User: A lysine sits in a loop beside the strands and helix that form a binding site on a cystatin domain-containing protein from Emiliania huxleyi. How does this minibinder meet that site?

Target: MPGGLRSLDPADARLAEVVAEVYQTQALERATQASGRNGMLTSRPTVVEAASQVVAGTNYFVKLRLASGEYAHARIYDHFGSVTLTAVQVAKSEADPLKYF

Starting binder: QLNSIDVTAIIERNKGNSPETIAAAIRRALREHGLPNARVIIIGRVRSDDDDDDDDDDGDERWQSVIIVFDNPDGSETFRFFRFRRRAPSSSSQ

Folding the sequences together gives this model.
Amino acid sequence: MPGGLRSLDPADARLAEVVAEVYQTQALERATQASGRNGMLTSRPTVVEAASQVVAGTNYFVKLRLASGEYAHARIYDHFGSVTLTAVQVAKSEADPLKYF
Amino acid sequence: QLNSIDVTAIIERNKGNSPETIAAAIRRALREHGLPNARVIIIGRVRSDDDDDDDDDDGDERWQSVIIVFDNPDGSETFRFFRFRRRAPSSSSQ
């Protein structure tokens, strides 16, 4: 049942910490640079939609509005406080639904 | 497709091989699983062949990331990240 995403409040406190960490460590910046995009993250991105999946820990799936105004979806694994950016989708639009990836 | 490939196992099976060999093994698995156009990018600081400055403070720079990139049908791109700790291919006898 891998499609068991639960909707999550974009303002969730733990999610905010998780997103802040992948921003502050520059993991998101490096991921967007791998796509050939620069200058997208001059400030912390805004979470506009989120979902979670319980595993051994939590997988977060988030729709982010980046400082550039572009959208990305990110998958972030929180293993009991250890936070890893595991996937990013770039060139998303505001309307693209947040899905498991 | 990508979720059906144990990329971590491929990396572990090729531990000690060059990044190019690891990338080739991953590309082969991607092709066999229906992702022939996916790109494999290895990122990480491997100091140039200065030959064994076994100095200090290499911990973070010995991490390498494998990025697998593929286009989605809707025109977006997905980037998946795998990180592994790598020792340079060793002379083996120590």

Model: All structures and outcomes here are computed, not measured. The binder's third strand pairs with the target's backbone at Thr86, Val88 and Val90, laying side chains against the target's helix at Ala31, Ala34 and Ser35. Binder Asp74 forms a salt bridge with the lysine, target Lys92. Each mutant is built on and compared with the best design so far, the reference.

User: Binder Phe79, on that strand, rests against target Ala34, Ser35 and Val90. What does F79V do?

Model: It gives a large predicted gain and becomes the reference. Val79 keeps the backbone hydrogen bond to target Val88 and now meets target Ala31. Binder Val69 reaches target Ala34, and binder Glu77 hydrogen-bonds to target Ser35. A compact, beta-branched side chain probably suits the strand and lets the helix sit closer.

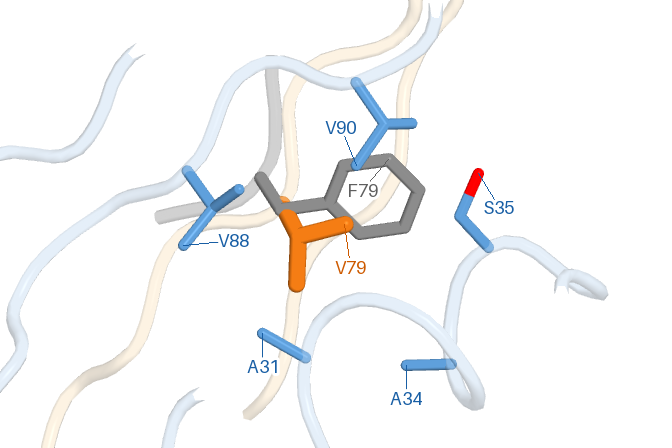
F79V with target Ala31, Ala34, Ser35, Val88 and Val90, with the old side chain gray, the new one orange and target residues blue. Throughout, dashed lines are the polar contacts of just the one model drawn; the text goes by what most predictions agree on, which may be fewer bonds.

User: Binder Asp74 pairs with target Lys92, near target Asp96, while binder Glu77 bonds to target Ser35, Arg37 and Val90. What about D74N/E77D?

Model: The predicted loss is large, with no reliable placement of the binder. Removing one charge and shortening another side chain may weaken two salt bridges, but the effects cannot be separated.

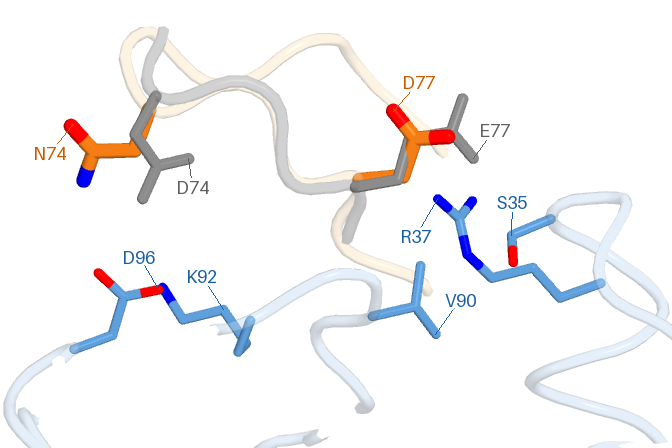
D74N/E77D with target Ser35, Arg37, Val90, Lys92 and Asp96.

User: N3R/V79I changes binder Asn3, which grazes target Arg75, Tyr100 and Phe101, and binder Val79, which lies against target Ala31. How does it fare?

Model: The prediction is essentially unchanged, so the reference stays. Arg3 finds no lasting contact, while Ile79 meets target Ser35, Val88 and Val90. Either beta-branched residue seems acceptable at 79.

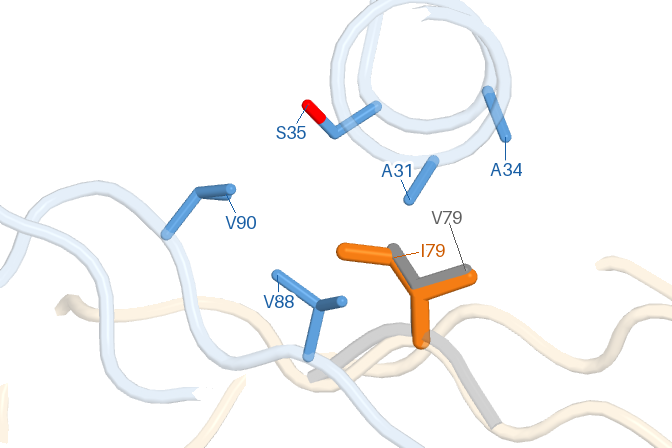
V79I with target Ala31, Ala34, Ser35, Val88 and Val90.

User: Binder Ser76, early in the third strand, leans on target Lys92. And S76A?

Model: That brings a large predicted loss, and the binding mode becomes uncertain. Only a hydroxyl is removed, so it may support the local structure or provide a polar neighbor for the lysine.

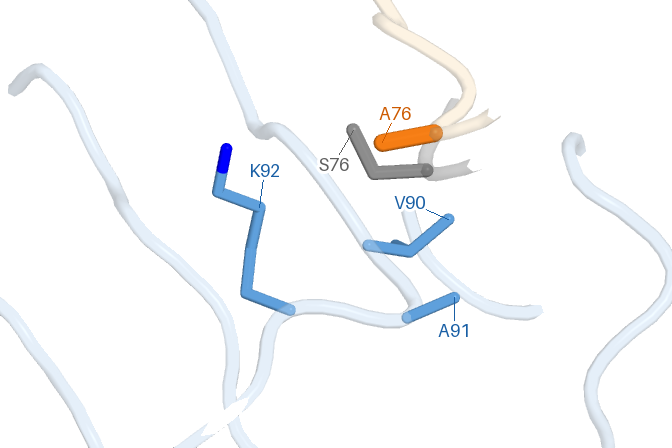
S76A with target Val90, Ala91 and Lys92.

User: N72Q/D74E lengthens binder Asn72, which brushes target Gln89 from the second strand, and Asp74, the partner of target Lys92. What happens?

Model: A large loss is predicted, without a trustworthy arrangement of the complex. The charge is preserved, so geometry may matter around this loop, though either substitution could be responsible.

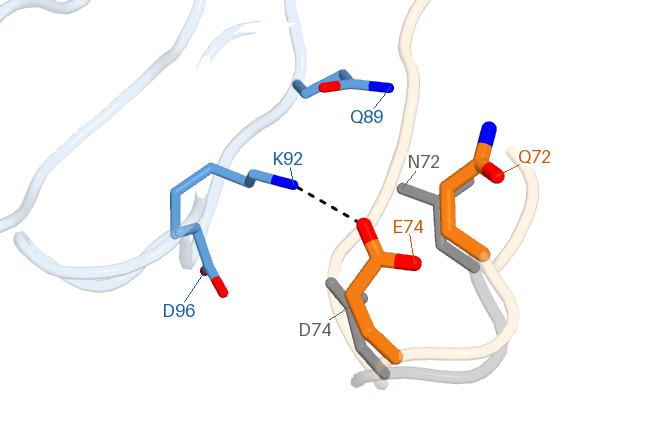
N72Q/D74E with target Gln89, Lys92 and Asp96.

User: On the second strand, binder Val69 sits against target Ala34, and Asn72 skims target Gln89. What comes of V69G/N72D?

Model: The pair shows a large predicted loss. Gly69 loses the helix contact, while Asp72 still skims target Gln89. Glycine plausibly leaves a gap and loosens the strand, although the added charge may contribute.

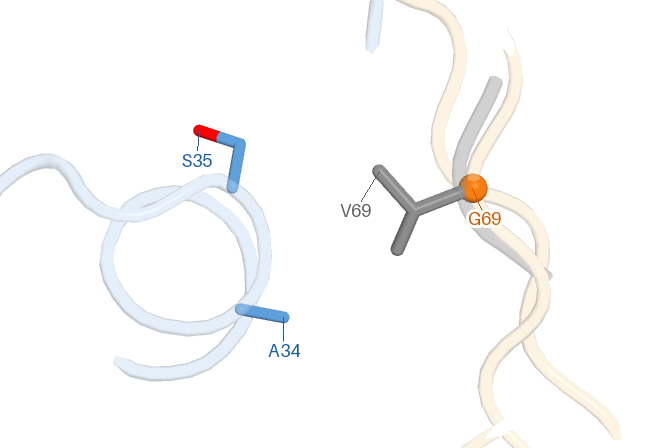
V69G with target Ala34 and Ser35.

User: Binder Arg80 touches target Ala87 and lies near target Arg75. Binder Phe81 contacts target Ala31, Leu85 and Thr86. What does R80E/F81L do?

Model: This mutant earns a predicted gain, and both substitutions enter the reference. Glu80 forms a salt bridge with target Arg75, while Leu81 keeps the old contacts and adds target Ala87. Replacing repulsion with attraction is a likely benefit, but this pair alone cannot apportion credit.

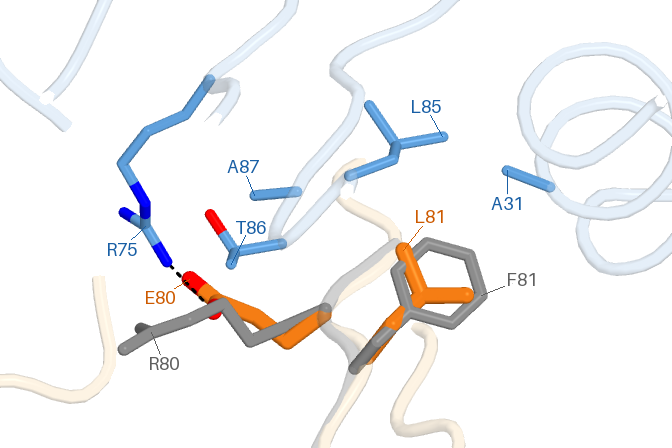
R80E/F81L with target Ala31, Arg75, Leu85, Thr86 and Ala87.

User: Binder Val69 now touches target Ala34 and Ser35, and Glu80 pairs with target Arg75. What if V69A/E80D shortens both?

Model: The result is a predicted loss. Ala69 only grazes target Ala34, Asp80 loses the salt bridge, and binder Ser76 slips off target Lys92. Both shortened side chains appear to lack the reach.

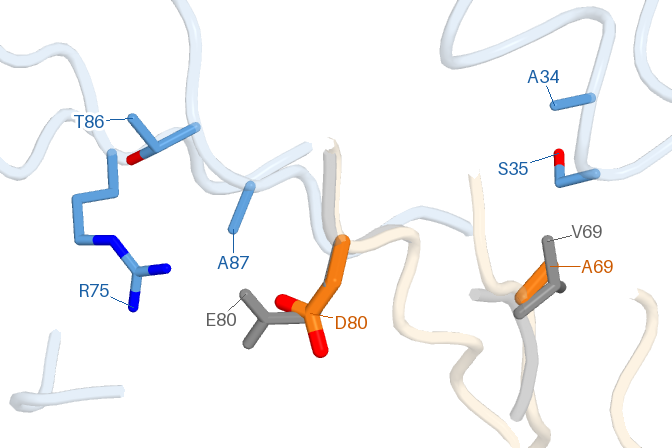
V69A/E80D with target Ala34, Ser35, Arg75, Thr86 and Ala87.

User: N3I/E80F replaces binder Asn3, in faint contact with target Tyr100, and Glu80, the partner of target Arg75. How does it compare?

Model: It suffers a large predicted loss. Ile3 makes no persistent contact, and Phe80 rests on target Ala87 with no salt bridge. The missing charge pair is the likelier cause, though it is not isolated.

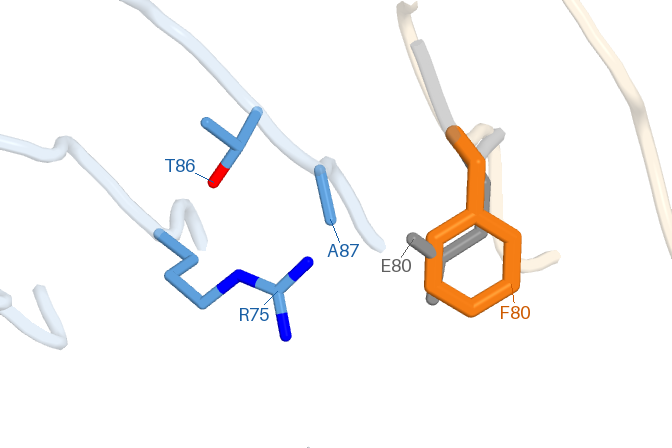
E80F with target Arg75, Thr86 and Ala87.

User: Binder Ile41, on the first strand, has no regular target contact, and Ile67, on the second, just reaches target Ala34. What about I41L/I67F?

Model: There is a predicted gain, making this the reference. Leu41 settles against target Ala34, and Phe67 spreads over target Arg30, Ala31 and Ala34. Together they probably bury more of the helix, whose small alanines leave room for larger partners.

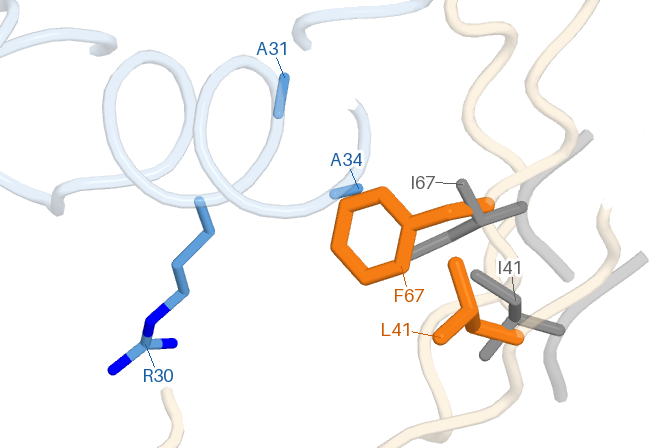
I41L/I67F with target Arg30, Ala31 and Ala34.

User: Binder Ile5 lies in a loop, with no consistent target contact. What does I5E do?

Model: It produces a predicted loss. Glu5 makes no lasting contact either, so the interface offers no explanation.

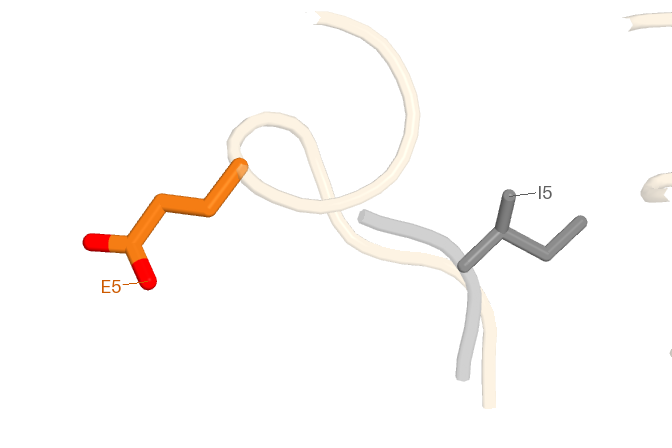
I5E, with the old binder laid onto the new pose and no target residue close enough to draw.

User: Neither binder Pro19, in the second helix, nor Ser48, in a loop, engages the target. And P19R/S48T?

Model: Predicted binding holds about level, and the reference stands. Both new residues also stay off the target, which likely explains the tolerance.

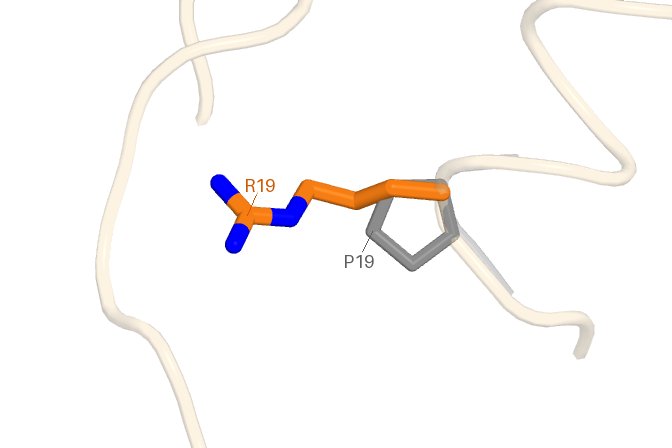
P19R, with no target residue close enough to draw.

User: Binder Asp58 belongs to an acidic loop and has no stable target contact. What follows from D58G?

Model: No real change is predicted, and the substitution is not kept. Gly58 makes no contact either, so this one charge seems dispensable.

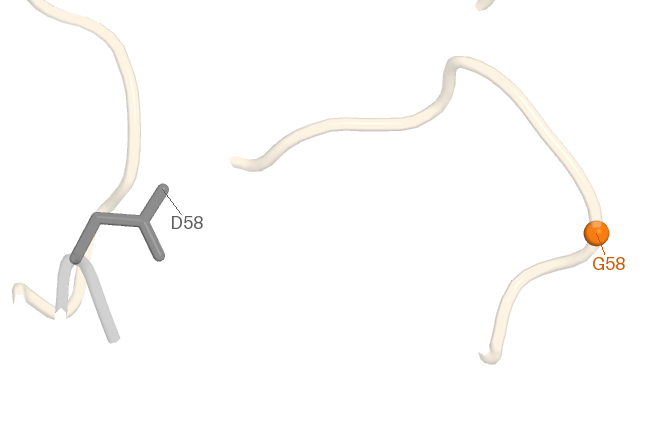
D58G, with the old binder laid onto the new pose and no target residue close enough to draw.

User: Binder Gly75 begins the third strand and lightly touches target Ala91. What does G75Y do?

Model: The mutant takes a large predicted loss and has no dependable docking position. The turn into the strand may need glycine's backbone freedom, or may lack space for a ring.

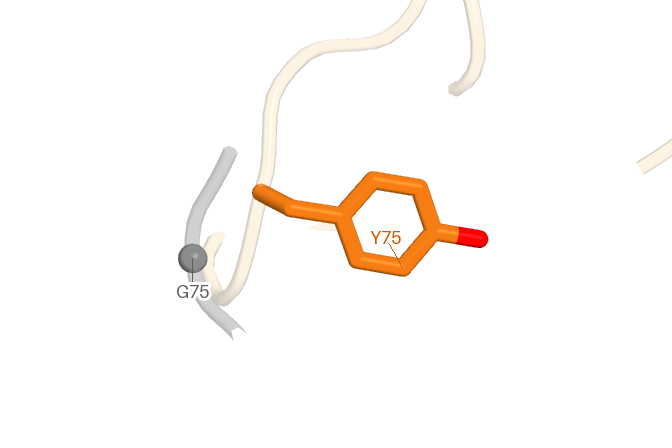
G75Y, with no target residue close enough to draw.

User: Binder Leu41 lies against target Ala34. How does L41V fare?

Model: A loss is predicted. Val41 hardly reaches the alanine, suggesting that leucine's extra length helps bridge the distance to the helix.

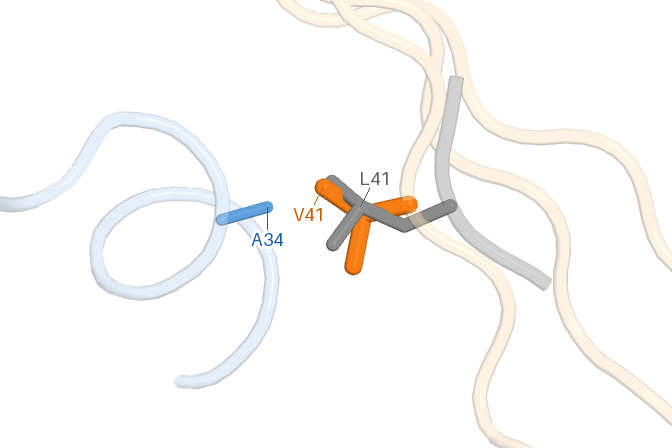
L41V with target Ala34.

User: Q1S/I43E changes binder Gln1, which brushes target Arg75 and Phe101, and Ile43, a first-strand residue with no sustained contact. What happens?

Model: Neither a clear gain nor a clear loss is predicted, so the reference remains. Ser1 drops its contacts, and Glu43 only skims target Arg30. These fringe contacts seem to matter little.

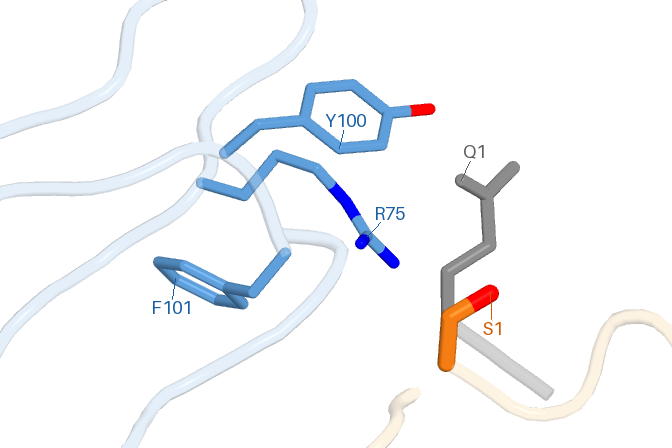
Q1S with target Arg75, Tyr100 and Phe101.

User: Binder Glu80 holds its salt bridge to target Arg75. What does restoring the arginine with E80R do?

Model: It leads to a predicted loss. Arg80 touches target Ala87 but again puts a positive charge beside target Arg75. With Leu81 unchanged, this isolates position 80 and supports the inference that charge pairing helps.

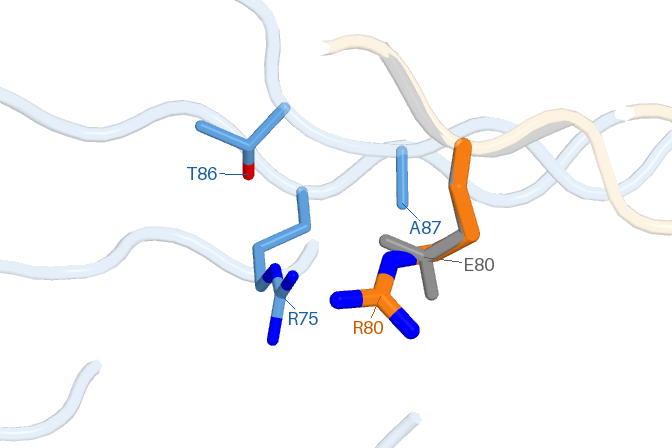
E80R with target Arg75, Thr86 and Ala87.

User: Which design is best overall?

Model: The one carrying I41L/I67F/F79V/R80E/F81L, which has a confidently modelled interface and a large predicted gain over the start.

Final binder: QLNSIDVTAIIERNKGNSPETIAAAIRRALREHGLPNARVLIIGRVRSDDDDDDDDDDGDERWQSVFIVFDNPDGSETVELFRFRRRAPSSSSQ

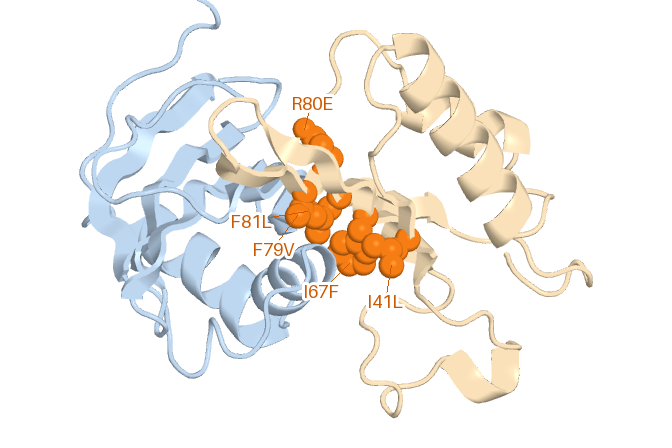
The whole final complex, with the target pale blue, the binder pale orange and side chains that differ from the start as orange spheres.

User: What does this target want from a binder?

Model: The predictions favor a strand whose binder positions 77, 79 and 81 pair with the backbone of target Val90, Val88 and Thr86. Position 79 suits valine or isoleucine, and leucine fits at 81. Around target Ala31 and Ala34, they favor a hydrophobic cover of binder Leu41, Phe67 and Val69.

They also favor acids facing the target's positive charges: binder Glu80 for Arg75, Glu77 for Arg37 and Asp74 for Lys92, though only Glu80 is tested alone. Binder Gly75 and Ser76 are best preserved, as is Ile5, for reasons the contacts do not reveal. The things to avoid are phenylalanine at 79, a positive charge at 80, shorter side chains at 41 and probably 69, and even conservative changes in the binder's stretch from 72 to 77.